Designing a nanobody against a bacterial DinB-like protein

An aspartate on one helix of the target, a bacterial DinB-like domain-containing protein, sat in the middle of this binding site, with glutamates and small hydrophobic patches around it. The structures and binding outcomes described here all came from computation, and none was measured.

Target sequence: MKTRVNFLRELLIQAYEGSRWHSFKAAIKGLTPDEALWRPPGGYRGFRWADGSILRIIFHLGADKIVQIATAFGEGAIDWTAMEHRFKAMGGDLEAALQIAQEGHEAALDALAPLSDDDLGVERPYWGGGRMSTGDLFLMLAEHDFYHAGQIQYIRGLYAAQKEASA

Starting nanobody: QVQLQESGGGLVQAGGSLRLSCAGSGRMSEIRVLAWFRQAPGKEREFVSSISLSIGLKVYRDSVKGRFTIARDNAANAVYLQMNSLKPEDTAVYYCAAFSRDDNLEYWGQGTQVTVSS

In silico complex, binder last:
């Protein structure tokens, strides 16, 4: 039976690219490298991976999926340090971040594809050494895309206001 | 349409090794994942391992991690499953499966028997 698996797959797709208004892809529509690098004035205090820019959010969104899927399903050889080194080696720019975002999305869909509803109850390791159910893992990955799409949209609003004030 | 053919099954003593192969033909460009499943007598078919055809992501059932390795043949639409340190509980019919980019399309091979004696 695949009723719950199919729902999670649709949710992943909607969160990444399918939702016209709320998806990650909707949030970055027309994004330029200059806008992606822009940091809101006043500095940033928060997550270690962030610097206030959309660029760091895009990288994080993709890298998180890669790390989580490798931890839960793969051999566990990919961690956050490895993803930072990879991003830098790829040029550390918007194109590199978008490639990592796409790879993360495909990793989630590919890990889910062979599963059935019975597999969703199986607990798996996740980042930080804990365990969670397979279903909760995929739900979290979809939540994460919507969450960051919201952050990106908000920063773009600030960028547009700043740009208008400077004209 | 996709056709899958398994080979490489057989009888082996516990601790031994086998290598299963799965050759795919037809519209393989429509396939996102190739996978191995197994079914022991009286049990439900269960996932063993998969490989993403686009990004190379390898996924394993916990009970086979470190003992089984899935790999793709560079020259063909084929995958194999290297099975080391085999245990009697690995005894099953092993099926190759292909999962399309379309959610409703799954393709299955005929299966190959693996028997691990004590």
């Amino acid at each position: 039976m695949k009723t719950r698996v199919n729902f999670l797959r649709e949710l992943l797709i909607q969160a990444y690219e399918g939702s016209r208004w709320h998806s990650f892809k909707a949030a970055i529509k027309g994004l330029t490298p200059d806008e992606a690098l822009w940091r809101p004035p006043g500095g940033y205090r928060g997550f270690r991976w962030a610097d206030g820019s959309i660029l760091r959010i895009i990288f994080h969104l993709g890298a998180d999926k890669i790390v989580q899927i490798a931890t839960a399903f793969g051999e566990g050889a990919i961690d956050w340090t490895a993803m930072e080194h990879r991003f830098k080696a790829m040029g550390g720019d918007l194109e590199a971040a978008l490639q990592i975002a796409q790879e993360g999305h495909e990793a989630a869909l590919d890990a889910l594809a062979p599963l059935s509803d019975d597999d969703l109850g199986v607990e798996r390791p996740y980042w930080g050494g804990g365990r969670m159910s397979t279903g909760d893992l995929f739900l979290m990955l979809a939540e994460h895309d919507f969450y960051h799409a919201g952050q990106i949209q908000y920063i773009r609003g600030l960028y547009a206001a700043q740009k208008e004030a400077s004209a | 349409q996709v056709q899958l053919q398994e080979s490489g099954g057989g009888l082996v003593q516990a601790g031994g090794s086998l290598r299963l192969s799965c050759a795919g033909s037809g519209r393989m460009s429509e396939i996102r994942v190739l996978a191995w499943f197994r079914q022991a007598p009286g049990k439900e078919r269960e996932f063993v391992s998969s490989i993403s055809l686009s990004i190379g992501l390898k996924v394993y059932r916990d009970s086979v991690k470190g003992r089984f390795t899935i790999a793709r043949d560079n020259a063909a639409n084929a995958v194999y499953l290297q099975m080391n340190s085999l245990k009697p509980e690995d005894t099953a019919v092993y099926y190759c499966a292909a999962f399309s980019r379309d959610d409703n399309l799954e393709y299955w091979g005929q299966g190959t028997q693996v028997t691990v004696s004590s």

Both chains are numbered sequentially, without an antibody scheme. The aspartate was target D110. In the starting model, binder R32 in CDR1 formed salt bridges with it and with target E106, while V33 packed against it and S52 in CDR2 hydrogen bonded to it. Binder I55, L57 and V59 covered the surface around target I69, F73 and A107, and F99 in CDR3 rested on target A113 and P114. Each candidate was compared with its parent sequence, the best design up to that point.

The I55->L candidate, modelled with the target, seemed no different as a binder. In this CDR2 position, leucine lay against target E103, E106 and A107 just as isoleucine had, so the placement of the branch apparently mattered little. I55 stayed.

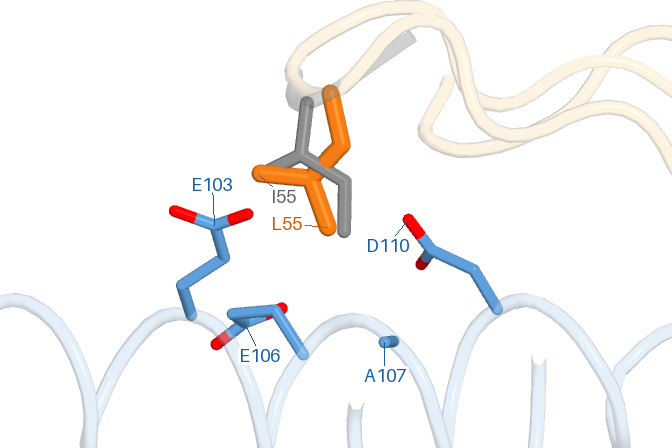
Close-up of I55->L near target E103, E106, A107 and D110, with the old side chain gray, the new one orange and target residues blue. Only one of the repeated predictions is pictured each time, with dashes for its possible hydrogen bonds; a bond that most other predictions lack is treated as absent in the text.

The candidate with L57->I and D102->R was predicted to bind about as tightly as the parent sequence. Isoleucine at CDR2 position 57 held on to target A107 but lost I69, while framework F47 picked up target L115. Position 102 in CDR3 had no lasting contact with either charge. Neither mutation was kept.

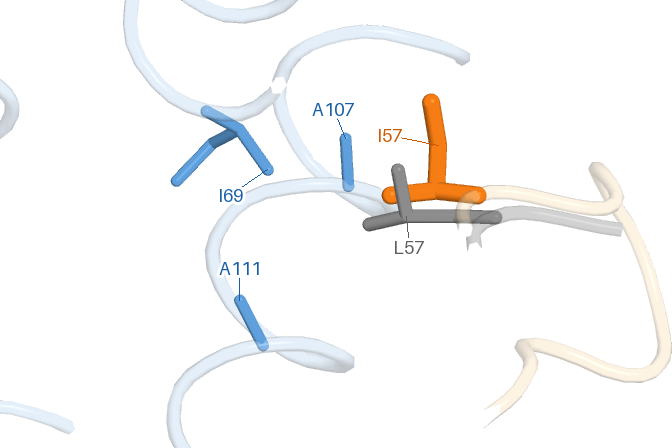
Close-up of L57->I with target I69, A107 and A111.

The predicted effect of R32->Y on binding was severely detrimental. Arginine had paired with target E106 and D110 and leaned on L109, whereas the tyrosine candidate could not be placed on the target with confidence. A neutral ring cannot form salt bridges, which probably explained the result on such an acidic patch. R32 stayed.

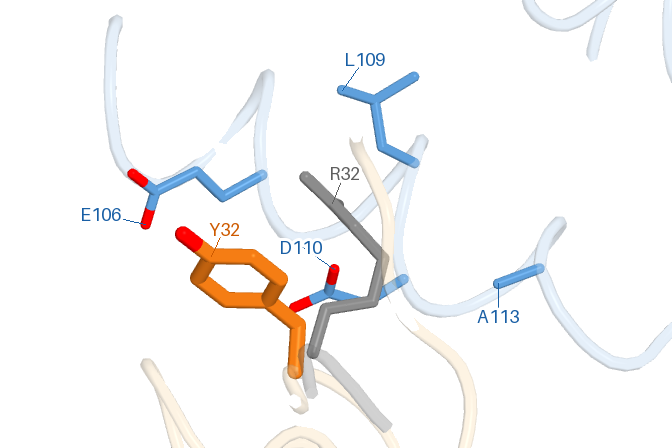
Close-up of R32->Y with target E106, L109, D110 and A113.

The S52->D candidate looked like a much weaker binder in the model and was dropped. Serine had hydrogen bonded to target D110, and with aspartate no reliable binding arrangement emerged. The likely cause was repulsion between neighboring carboxylates.

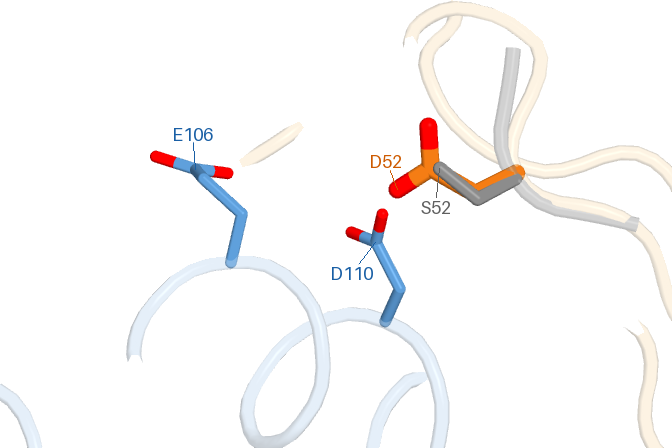
Close-up of S52->D, laid onto the earlier design's pose, with target E106 and D110.

With V33->I and L57->W, the nanobody was expected to bind far less tightly than the parent sequence. I33 still packed against target D110. Tryptophan kept target A107 and traded I69 for I66, A70 and I78, so it reached more surface without a net benefit. Either larger side chain could have fitted poorly, but the contacts did not show which. Both were discarded.

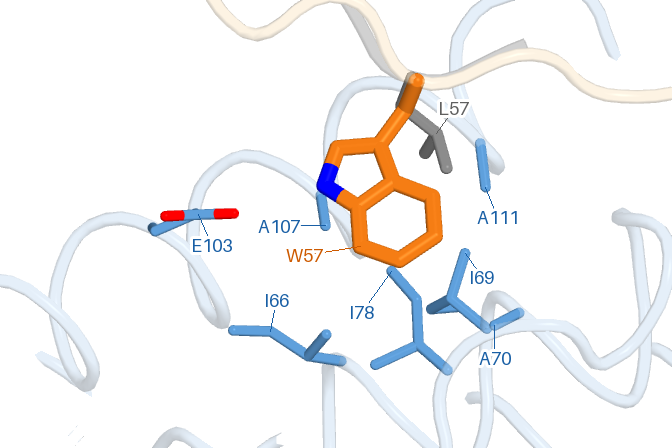
Close-up of L57->W with target I66, I69, A70, I78 and A107.

The computed effect of D103->E with L105->K was neutral. Neither CDR3 position touched the target consistently before or after, so the longer acid and the new positive charge had no steady partner. The parent sequence stood.

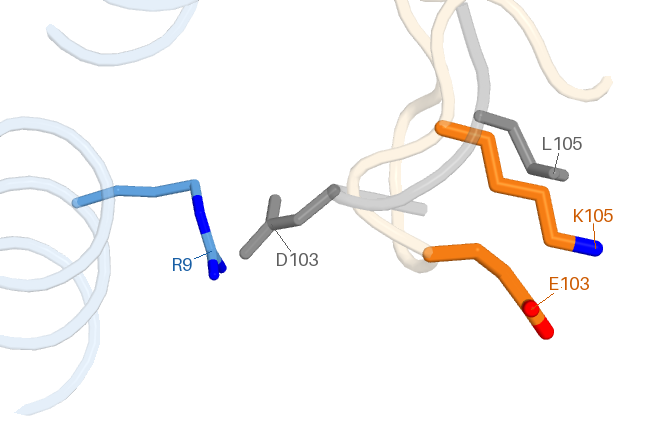
Close-up of D103->E and L105->K with target R9.

Modelled in complex, the candidate with K58->L and D102->S appeared to be a stronger binder and became the parent sequence. Position 58 in CDR2 only grazed target F73 and G74 with either side chain, and 102 still had no steady contact. Binder R32 gained target A113, while L57 left target A107, Y60 left target E75, and D62 lost its salt bridge to target R131. These contacts did not explain the gain, and neither mutation could be credited alone.

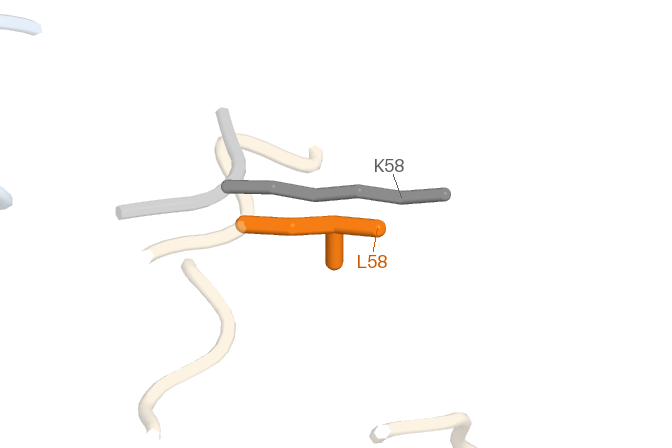
Close-up of K58->L, with no target residue near enough to be drawn.

The candidate carrying S54->A and R101->S was predicted to bind much more weakly than the parent sequence and was rejected. Alanine at CDR2 position 54 lost the hydrogen bond to target D110 and only brushed E106. In CDR3, R101 had hardly reached target E106, whereas serine packed against L109 and hydrogen bonded to D110. Binder R32 also shifted its packing from target L109 and A113 to E106. The missing hydroxyl at 54 was a plausible cause, though it was not tested alone.

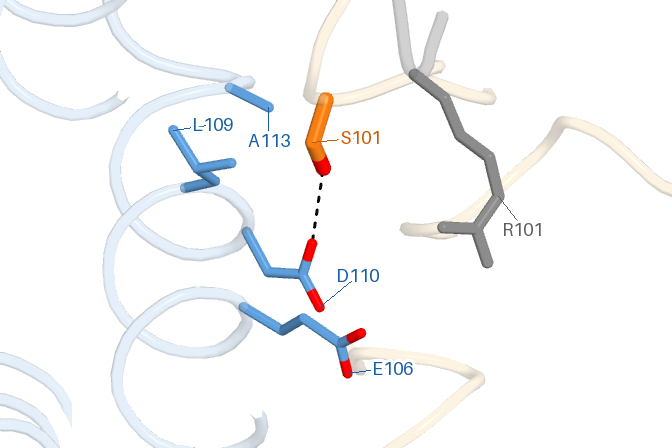
Close-up of R101->S with target E106, L109, D110 and A113.

Together, S52->I and L57->T had a neutral effect on predicted binding and were not kept. The nanobody shifted on the target. I52 gave up the hydrogen bond to target D110 but packed against D110 and A111, and position 57 moved from target I69 to F73, with binder I55 taking over I69. Binder S54 lost its bond to D110 as well. New packing may have offset these losses, suggesting that 52 could accept a hydrophobic group more easily than a negative charge.

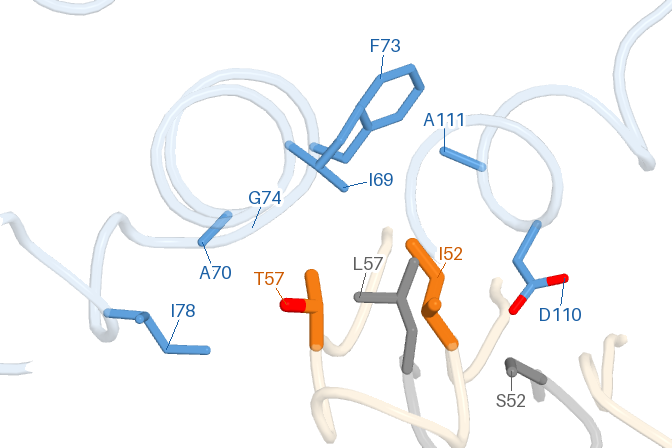
Close-up of S52->I and L57->T with target I69, F73, D110 and A111.

The candidate with L34->F and R101->S was seemingly a stronger binder when modelled, and it became the parent sequence. Position 34 in CDR1 made no steady target contact with either residue. S101 again packed against target L109 and hydrogen bonded to D110, and its backbone now bonded to target R9. As the nanobody repositioned, V33 reached target P114 and S54 reached E106, although R32 lost its salt bridge to target E106. Serine seemed to suit this spot, but F34 may have contributed from within the binder. Since R101->S appeared in both candidates, the result also pointed to S54->A in the earlier loss.

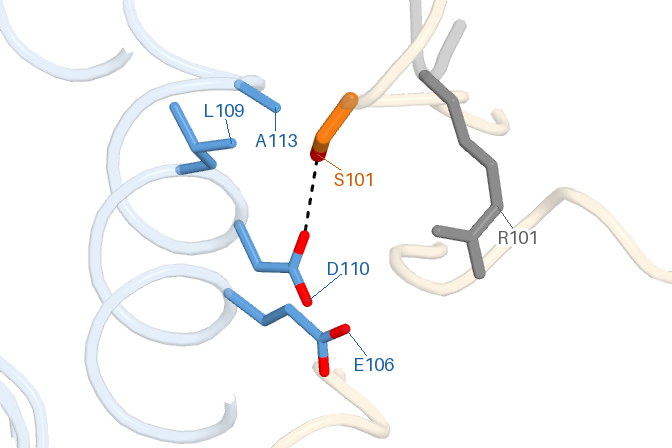
Close-up of R101->S with target E106, L109, D110 and A113.

With V33->N and L58->Q, binding was predicted to be weaker than for the parent sequence, so both were dropped. Valine had packed against target D110 and P114, while asparagine offered only a hydrogen bond to D110. Position 58 remained marginal. The binder moved, with R32 losing its packing on target D110 and framework F47 replacing F37 against P114. A polar contact may have been a poor exchange for valine's compact nonpolar fit.

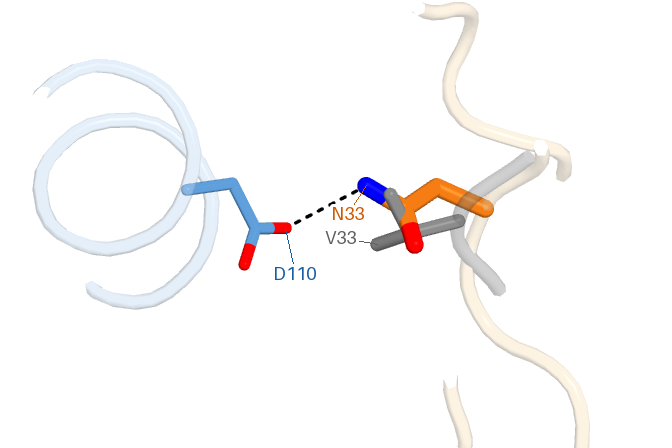
Close-up of V33->N with target D110, the old binder laid onto the new pose.

The computed effect of S54->K with N104->R was strongly unfavorable, and neither was retained. In a shifted complex, lysine formed a salt bridge with target E106 but lacked serine's hydrogen bond to D110. In CDR3, N104 had hydrogen bonded to target N6 and packed against R9. Arginine lost that bond and brought its positive charge close to R9. Either the repulsion or the loss of the small serine could have outweighed the new ion pair.

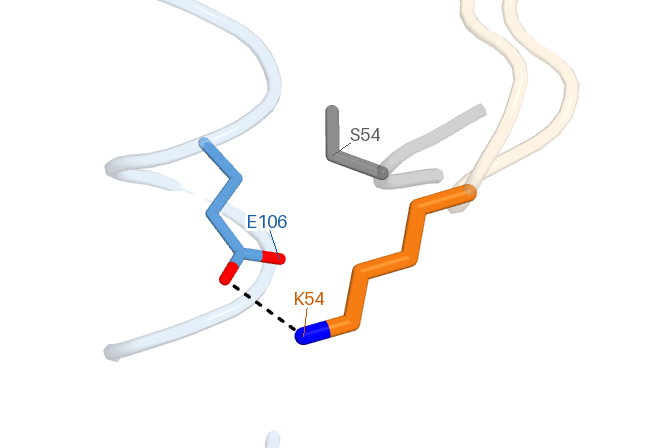
Close-up of S54->K with target E106, the old binder laid onto the new pose.

The modelled candidate with S54->T and L57->I seemed a far weaker binder and was set aside. Threonine preserved both the packing on target E106 and the hydrogen bond to D110. Position 57 switched from target F73 to I69 and A70, and binder V33 lost P114. L57->I had been tolerated earlier, which cast suspicion on threonine's extra methyl, though the parent sequence had changed since then. If 54 was responsible, it needed serine's shape as well as a hydroxyl.

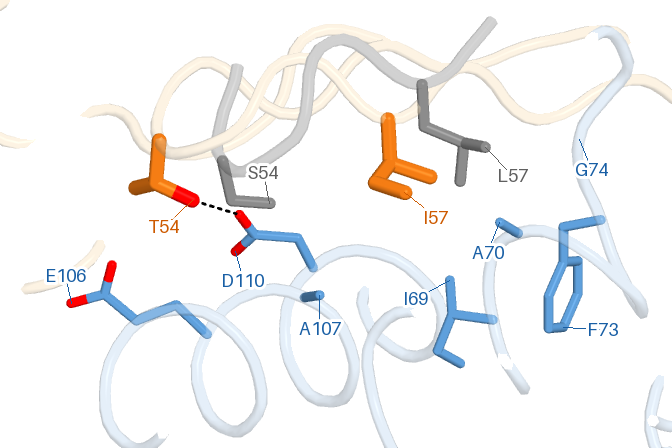
Close-up of L57->I and S54->T with target I69, A70, F73, E106 and D110.

The candidate with I55->W and N104->Y was expected to bind less tightly than the parent sequence and was not kept. Tryptophan added target I69, A70 and I78 to isoleucine's contacts with I66 and A107. Tyrosine exchanged the hydrogen bond to target N6 for one to E10. Binder R32 regained its salt bridge to target E106, but S54 lost its packing there and the S102 backbone let go of target R9. The large rings may have disturbed their neighbors.

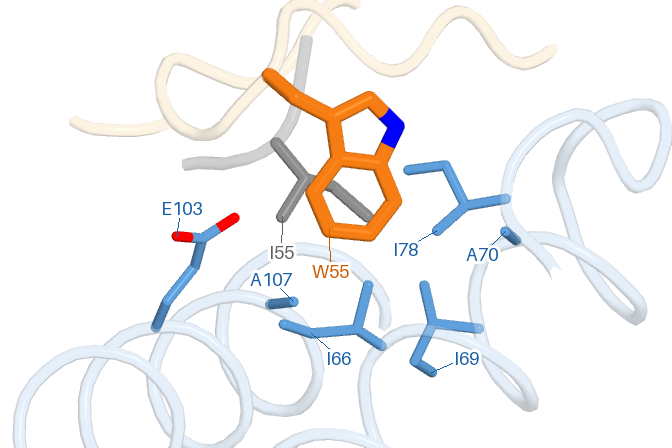
Close-up of I55->W with target I66, I69, A70, I78 and A107.

The effect of S101->N with N104->Q on predicted binding was heavily detrimental, and the parent sequence stood. N101 kept the backbone bond to target R9 but lost both the L109 packing and the D110 hydrogen bond. Q104 still lay against target R9 but no longer bonded to N6. Both side chains were longer and probably missed the geometry of the originals.

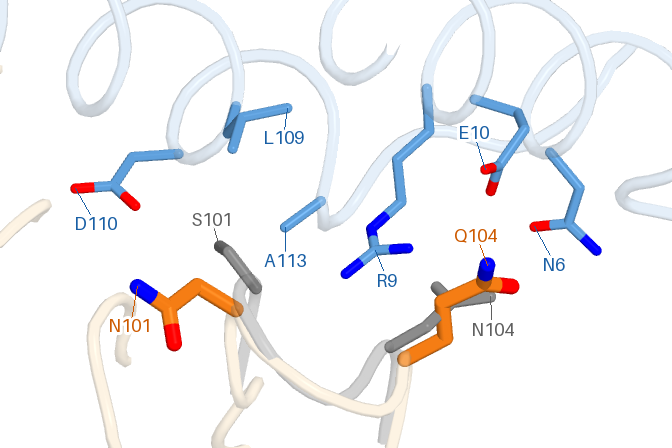
Close-up of S101->N and N104->Q with target N6, R9, L109 and D110.

The S100->P candidate appeared to be a stronger binder in the modelled complex and became the parent sequence. Neither residue at this CDR3 position had a steady target contact. However, binder R32 recovered its salt bridge to target E106, S52 packed against D110, and S54 added a backbone hydrogen bond to D110. Meanwhile, the bonds from binder S101 and S102 to target R9 and from N104 to N6 disappeared. Proline restricts the backbone, so it may have held CDR3 in a shape that seated the other loops better.

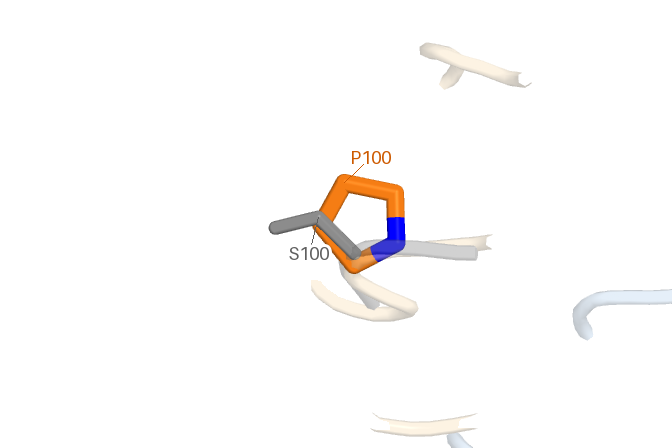
Close-up of S100->P, with no target residue near enough to be drawn.

With S52->A and S101->F, the nanobody was predicted to bind far less tightly than the parent sequence, and both were rejected. Alanine packed against target D110 as serine had. Phenylalanine touched target E106 and L109 but gave up the packing and hydrogen bond at D110. That made 101 the likelier cause, in line with the asparagine result, although neither mutation was isolated.

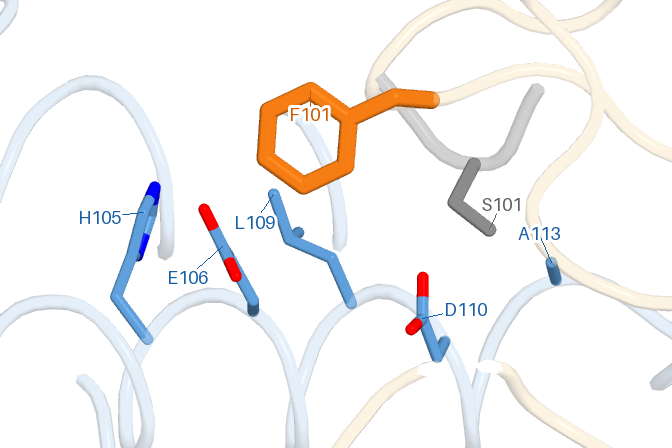
Close-up of S101->F with target H105, E106, L109, D110 and A113.

The best design overall carried L34->F, K58->L, S100->P, R101->S and D102->S. Its modelled interface was confident, and it was predicted to bind far better than the starting nanobody.

Final nanobody: QVQLQESGGGLVQAGGSLRLSCAGSGRMSEIRVFAWFRQAPGKEREFVSSISLSIGLLVYRDSVKGRFTIARDNAANAVYLQMNSLKPEDTAVYYCAAFPSSDNLEYWGQGTQVTVSS

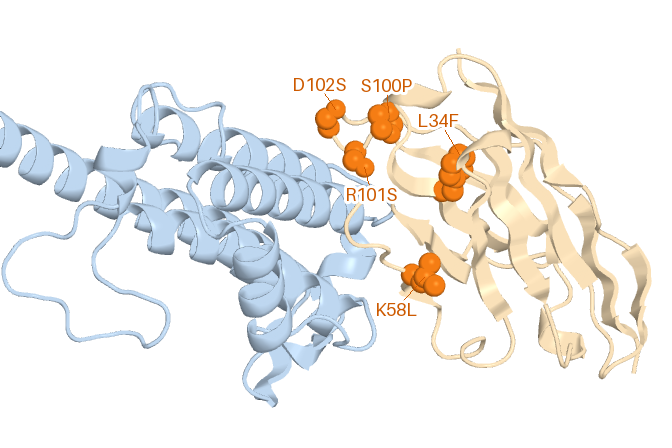
The whole final complex, with the target pale blue, the binder pale orange and the side chains that differ from the start as orange spheres.

Against this target, the predictions favored surrounding D110 with a positive charge and small hydrogen bond donors. That meant arginine at binder 32, bridging target E106 and D110, and serines at 54 and 101, although the evidence for the serines came from paired mutations. Around them, the models favored moderately sized hydrophobic groups: binder V33 and F99 against target P114, I55 near target I66, I78 and A107, and L57 and V59 on target F73. Binder E106 added a peripheral salt bridge to target K2. Proline at 100 helped predicted binding without any steady contact of its own.

The clearest things to avoid were tyrosine in place of R32 and an acid at 52, beside target D110. Predicted binding also fell in candidates that replaced S54 or S101, changed V33, put tryptophan at 55 or 57, or enlarged N104, including with a positive charge next to target R9. Touching more of the target was not enough, and the models seemed to favor a close, compact fit around D110.